Side-chain substitutions in a nanobody against a SocA-like Panacea domain protein

The starting design is a 112-residue nanobody set against two helices' worth of side chains and the nearby loops of its target, an antitoxin SocA-like Panacea domain-containing protein from the TACK group. All structures and outcomes here come from computation, and none has been measured experimentally.

Target sequence: MKNVMVRRIFKVFIRRRETVEASDRLRVLASFIRFLEESLNYKFNVNREFEKRFLLQKYVFLARLFGLDMGYRFSLYLYGPYSSELADDYYEVAKKRGLALTPLPNTFEREGFINLVKDKDSTWLEIASSIILVKERYPNLSGEEAYNVLRFSKPWLSKELFDEVYYVLEGKRVIG

Starting nanobody sequence: EVQLVESGGGLVQAGGSLRLSCVASGIIFVYYSRAWYRQPPGNERDWVATIRFARIFYADSVKGRFTVSRDNAKNTLYLQMNSLEPEDTATYYCWDKNNKIWGQGTLVTVSS

Residues are numbered sequentially along each chain, not by an antibody scheme. In CDR2, the binder's R52 forms a salt bridge with target E126 and a hydrogen bond to T123, while its R55 pairs with target D121. Binder F53 rests against target E51, F54 and S122. The target's W156 is met by binder T50, R52, F57 and framework W47. Binder Y32 in CDR1 lies against target F50 and Y79, and CDR3 residues K97, N98 and K100 meet the target loop bearing L78 and Y79.

Substitutions are always in the binder. Each variant is compared with the parent, meaning the best design up to that point.

1. Problem: Rank F53Y/R55N against the parent: which is predicted to bind the target more strongly? Solution: The parent, by a wide margin. In its CDR2, F53 lies against target E51, F54 and S122, and R55 forms a salt bridge with D121. The variant cannot be placed on the target with confidence, so its contacts are unknown. Tyrosine adds a hydroxyl that needs room and a partner, and asparagine is too short and neutral to replace arginine's ion pair. Either could be responsible, and both are dropped.

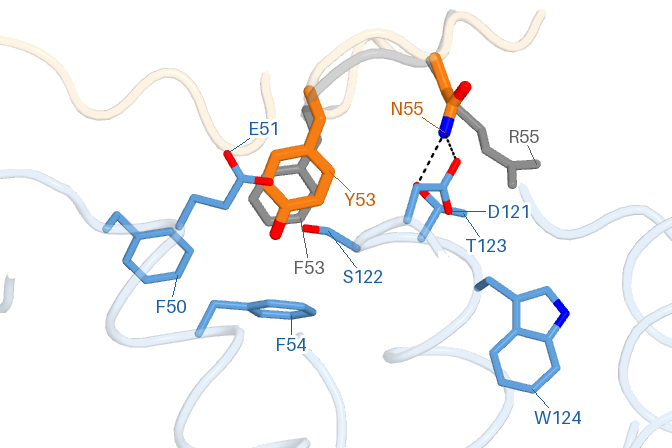
F53Y/R55N near target F50, E51, F54, D121, S122 and T123, with old side chains in gray, new ones in orange and target residues in blue. Each close-up shows one of several predicted models, with close polar atoms joined by dashes; the text counts only contacts that most of the models share.

2. Problem: If we make R52S, do we lose predicted affinity? Solution: Yes, it falls steeply. In the parent, this CDR2 arginine pairs with target E126, hydrogen bonds to T123 and leans on W156. The variant has no reliable pose. Serine has neither the charge nor the reach for these jobs, which suggests that R52 anchors the interface. The arginine stays.

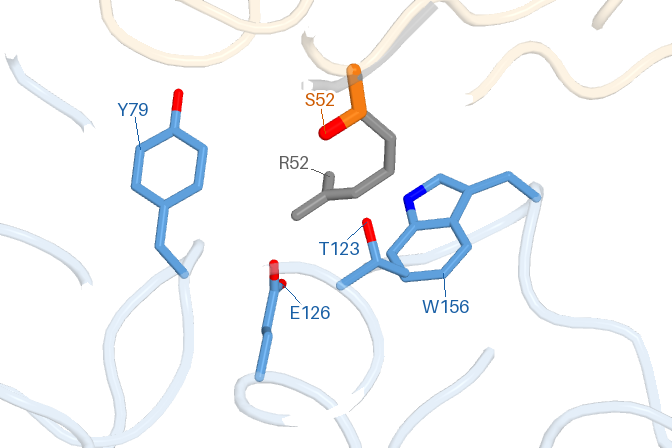
R52S laid onto the parent's pose, with target Y79, T123, E126 and W156.

3. Problem: Is A54S/K97P a neutral change as far as modelled binding goes? Solution: No, it is beneficial. In CDR2, A54 has no consistent contact, and S54 only grazes target D121. In CDR3, K97 lies against target L78 and Y79 and hydrogen bonds to the L78 backbone, but it also brings a positive charge close to target K154. Proline gives up the hydrogen bond and only brushes L78 and Y79. Relief of charge repulsion or a stiffer loop may outweigh that loss, though the serine could also contribute. Both substitutions pass into the new parent.

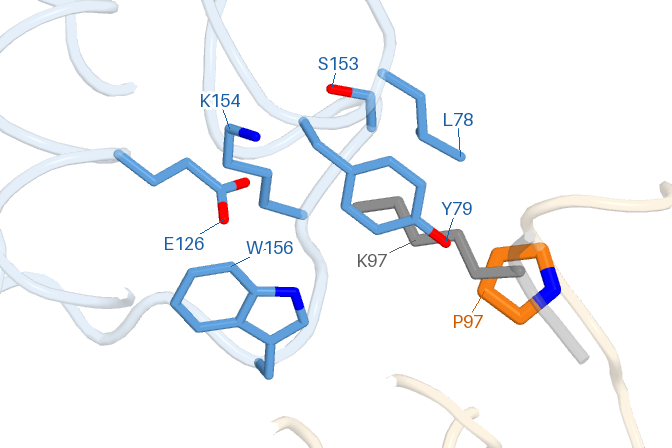
K97P with target L78, Y79, E126, S153, K154 and W156.

4. Problem: Is predicted binding to the target lower or higher after Y32I? Solution: Higher. In the current parent, Y32 of CDR1 touches only target F50, whereas I32 reaches both F50 and Y79. A compact, branched hydrophobic side chain seems to fit between these aromatic rings better than another ring does. I32 is carried forward.

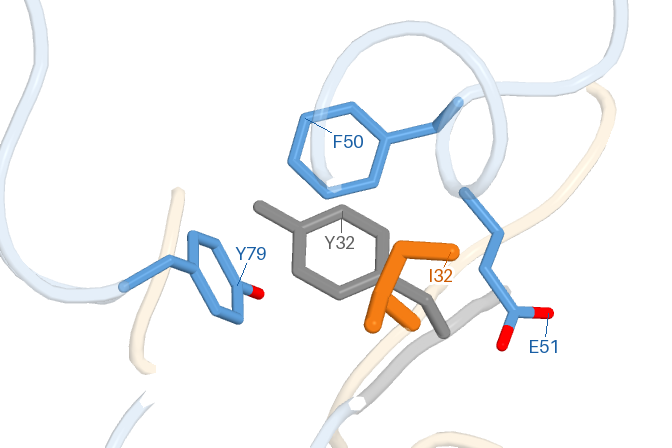
Y32I with target F50, E51 and Y79.

5. Problem: Any predicted binding penalty from V30K? Solution: None, and no bonus either. V30 sits in CDR1 at the edge of the interface, in glancing contact with target R48, and K30 makes no lasting contact. The lysine can probably point into solvent, away from the arginine's like charge. The parent keeps V30.

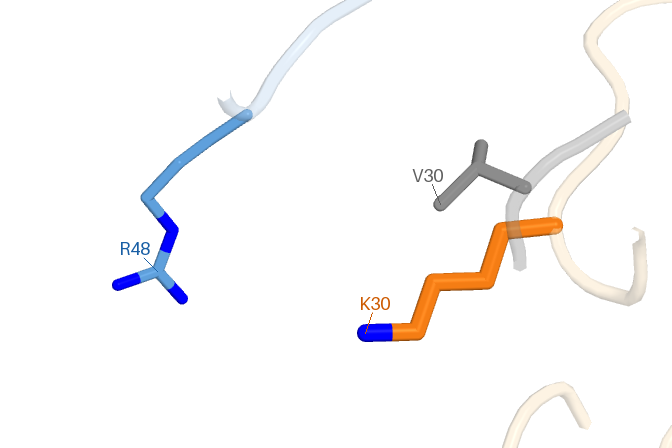
V30K with target R48.

6. Problem: Does T50L/S54I cost us anything in computed binding? Solution: Yes, a great deal is lost. In the parent's CDR2, T50 sits against target W156 and S54 skims D121, but the variant yields no trustworthy pose. Leucine may crowd the tryptophan, or isoleucine may put a greasy group beside a carboxylate that prefers water or a polar partner. We cannot tell these explanations apart, and neither substitution is kept.

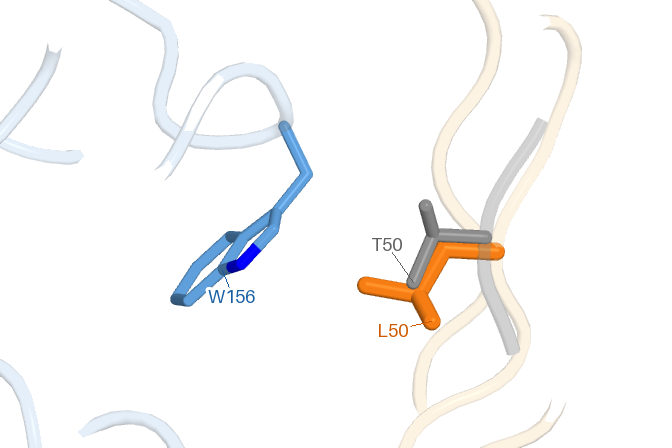
T50L with target W156.

7. Problem: Between R55K/F57L and the parent, which is expected to bind more strongly? Solution: The parent, and by far. K55 preserves the arginine's salt bridge to target D121 and its contact with T123. The visible difference lies further along CDR2, where F57 spans target T123, W156 and L161 but L57 reaches only W156. That points toward the loss of the phenyl ring, although this pair cannot clear the lysine. The parent is unchanged.

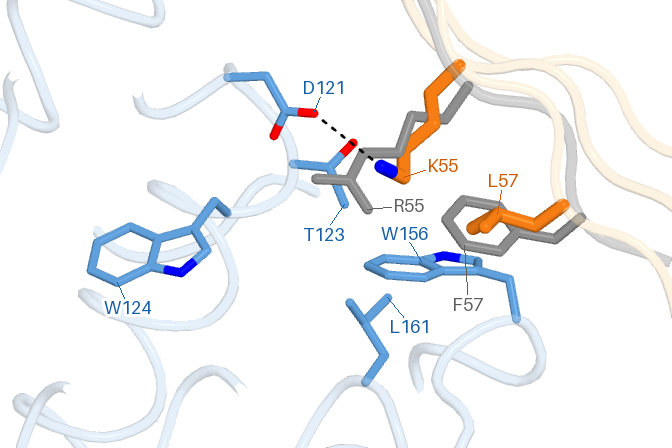
R55K/F57L with target D121, T123, W124, W156 and L161.

8. Problem: If we make T50V/P97R, does modelled affinity drop? Solution: Yes, sharply. V50 still touches target W156, and R97 touches target L78 as the proline does. The shifts appear at binder R52, which trades its side-chain hydrogen bond to target T123 for one involving backbone, picks up Y79, and comes near the like charge of K154. The pair may therefore disturb this anchor indirectly. Valine removes a hydroxyl and arginine returns positive charge to position 97, but neither can be blamed alone. Both are discarded.

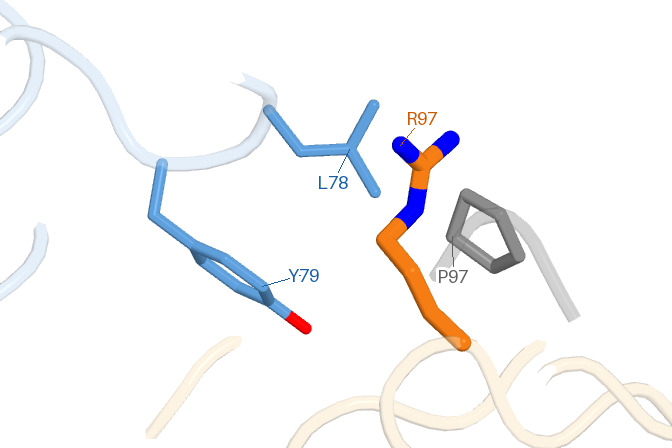
P97R with target L78 and Y79.

9. Problem: Is F57V neutral for predicted binding? Solution: No, it is strongly detrimental. Like leucine, valine retains target W156 and loses T123 and L161. This time the substitution stands alone, so position 57 accounts for the drop. Being hydrophobic is apparently not enough, and the side chain must also cover the patch as phenylalanine does. F57 stays.

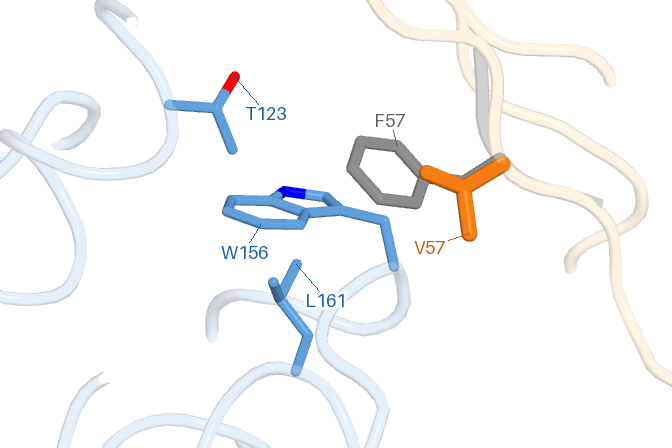
F57V with target T123, W156 and L161.

10. Problem: Is computed binding lower or higher after R55S/F57Y? Solution: Lower. S55 loses the salt bridge with target D121 and holds no other stable contact. Y57 remains on target W156 but loses T123 and L161, even though it is no smaller than phenylalanine. Its hydroxyl may force the ring to sit differently. Either loss could explain the decline, and the parent stands.

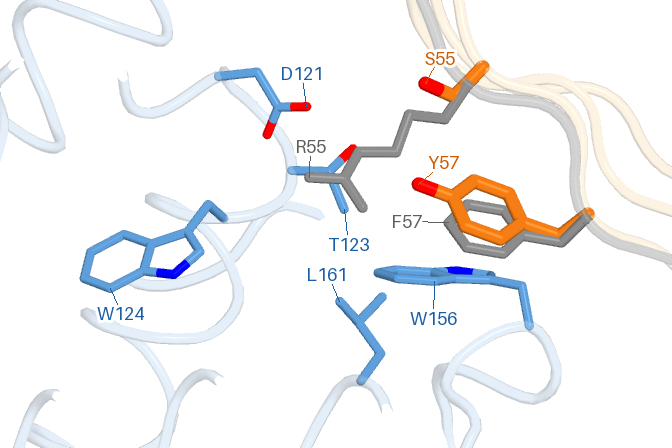
R55S/F57Y with target D121, T123, W124, W156 and L161.

11. Problem: Any penalty in predicted binding from F57S? Solution: Yes, a heavy one. Serine still touches target W156, but T123 and L161 are again out of reach. A small polar side chain presumably leaves this largely nonpolar patch poorly covered. The parent retains F57.

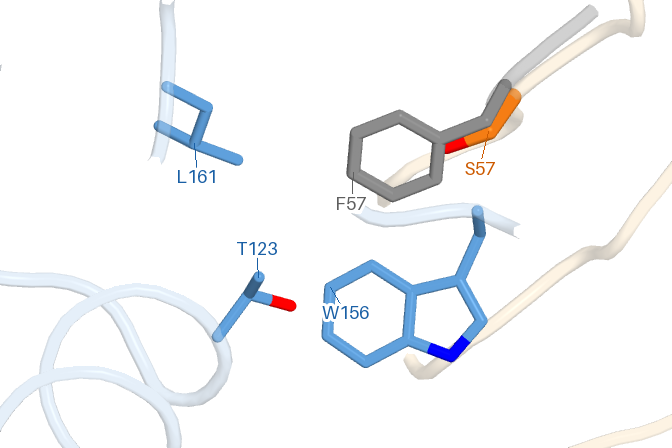
F57S with target T123, W156 and L161.

12. Problem: Does F53I/F57V cost us any modelled affinity? Solution: Yes, much of it. I53 meets the same target residues as F53 in this parent: F50, E51, F54 and S122. V57 again keeps only W156. Elsewhere, binder S54 gains hydrogen bonds to target D121 and S122, while binder I32 loses target F50 and Y79, hinting that the nanobody has shifted. Since F57V causes a large drop by itself, we learn little about I53, except that it does not rescue the variant. Neither is adopted.

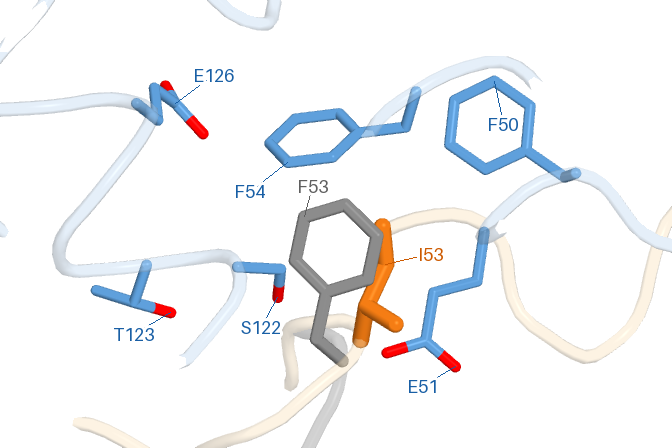
F53I with target F50, E51, F54, S122, T123 and E126.

13. Problem: Rank S33E against the parent: which has the stronger predicted binding? Solution: The variant appears much stronger. This CDR1 position touches target Y79 both as serine and as glutamate, so the contacts do not explain the gain. The longer side chain might cover the ring better, or its negative charge might offset nearby positive ones, but both ideas are conjecture. E33 joins the parent.

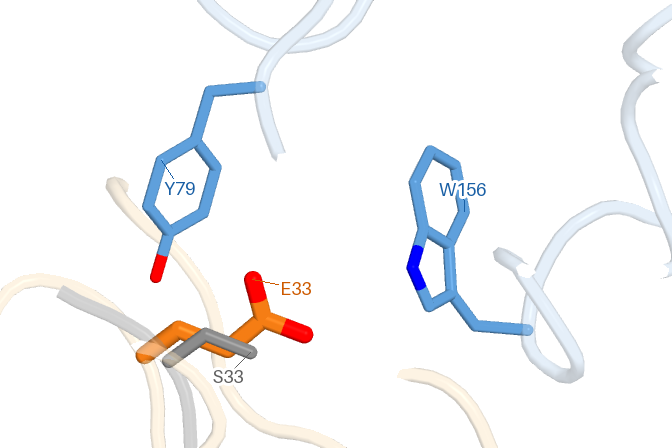
S33E with target Y79 and W156.

14. Problem: If we make R55S alone, do we lose expected affinity? Solution: Yes, it falls. Arginine pairs with target D121 and lies along T123, whereas serine makes only a faint contact with D121. The isolated substitution supports a real role for the long, positive side chain. It also means that the decline with R55S/F57Y need not have come from the tyrosine. R55 stays.

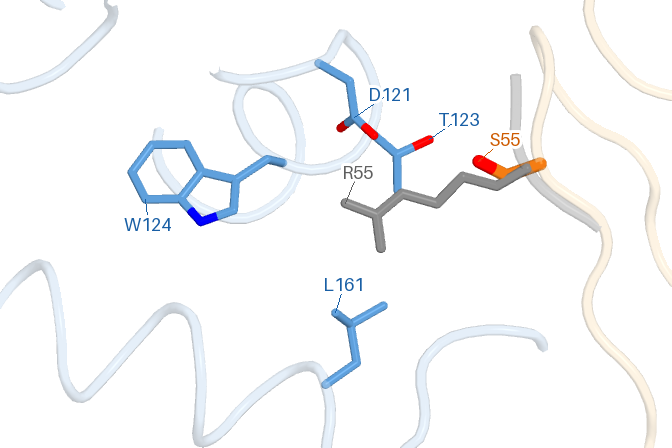
R55S with target D121, T123, W124 and L161.

15. Problem: Is F57P a neutral change in the computed binding? Solution: No, it is detrimental. In this parent F57 contacts target W156 and L161, and proline keeps only W156. Proline also constrains the backbone, but the lost L161 contact is the feature shared by every replacement at this position, making it the likelier explanation. F57 is retained.

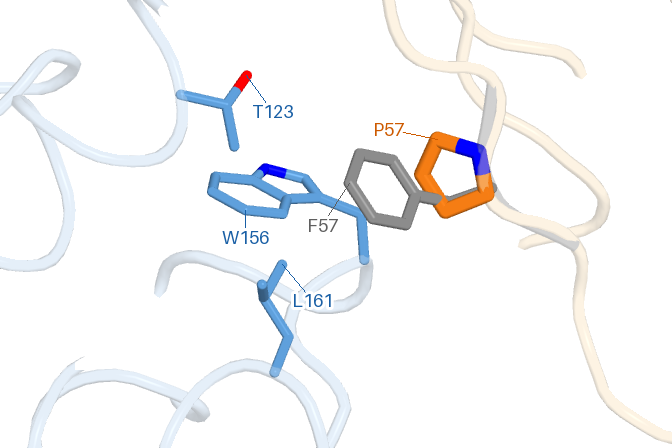
F57P with target T123, W156 and L161.

The best design overall carries Y32I/S33E/A54S/K97P. It is predicted to bind far better than the starting nanobody, and its interface is modelled with confidence.

Final nanobody sequence: EVQLVESGGGLVQAGGSLRLSCVASGIIFVYIERAWYRQPPGNERDWVATIRFSRIFYADSVKGRFTVSRDNAKNTLYLQMNSLEPEDTATYYCWDPNNKIWGQGTLVTVSS

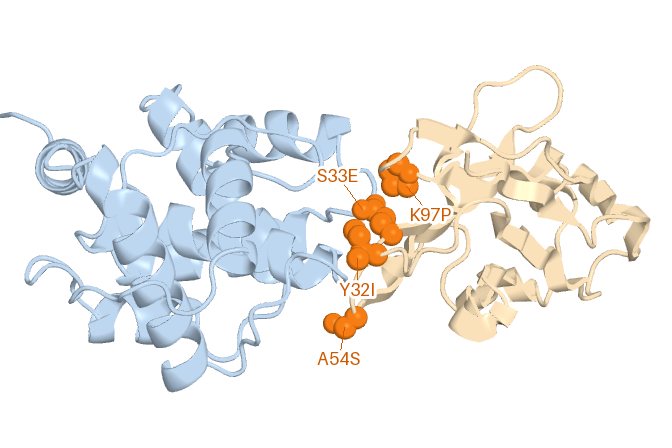
The whole final complex, with the target in pale blue, the binder in pale orange and the side chains that differ from the start as orange spheres.

What does this target want from a binder? The predictions favor a CDR2 that answers its acidic residues with long, positive side chains: R52 for target E126 and T123, and R55 for target D121. They also favor phenylalanine at binder position 57, bridging target W156 and L161. Binder W47 and T50 complete the contact around W156, and F53 covers target E51, F54 and S122, though none of these is tested alone.

Around the target's F50 and Y79, the predictions favor a branched hydrophobic residue at binder position 32 and glutamate at 33, the latter for reasons the contacts leave open. Serine at 54 and proline at 97 are favored as a pair, while peripheral position 30 accepts valine or lysine.

The predictions argue against shortening either CDR2 arginine to serine and against any side chain at 57 that lets go of target L161. With less certainty, because these changes come in pairs, they also discourage bulky hydrophobic residues at binder positions 50 and 54 and a positive charge at 97.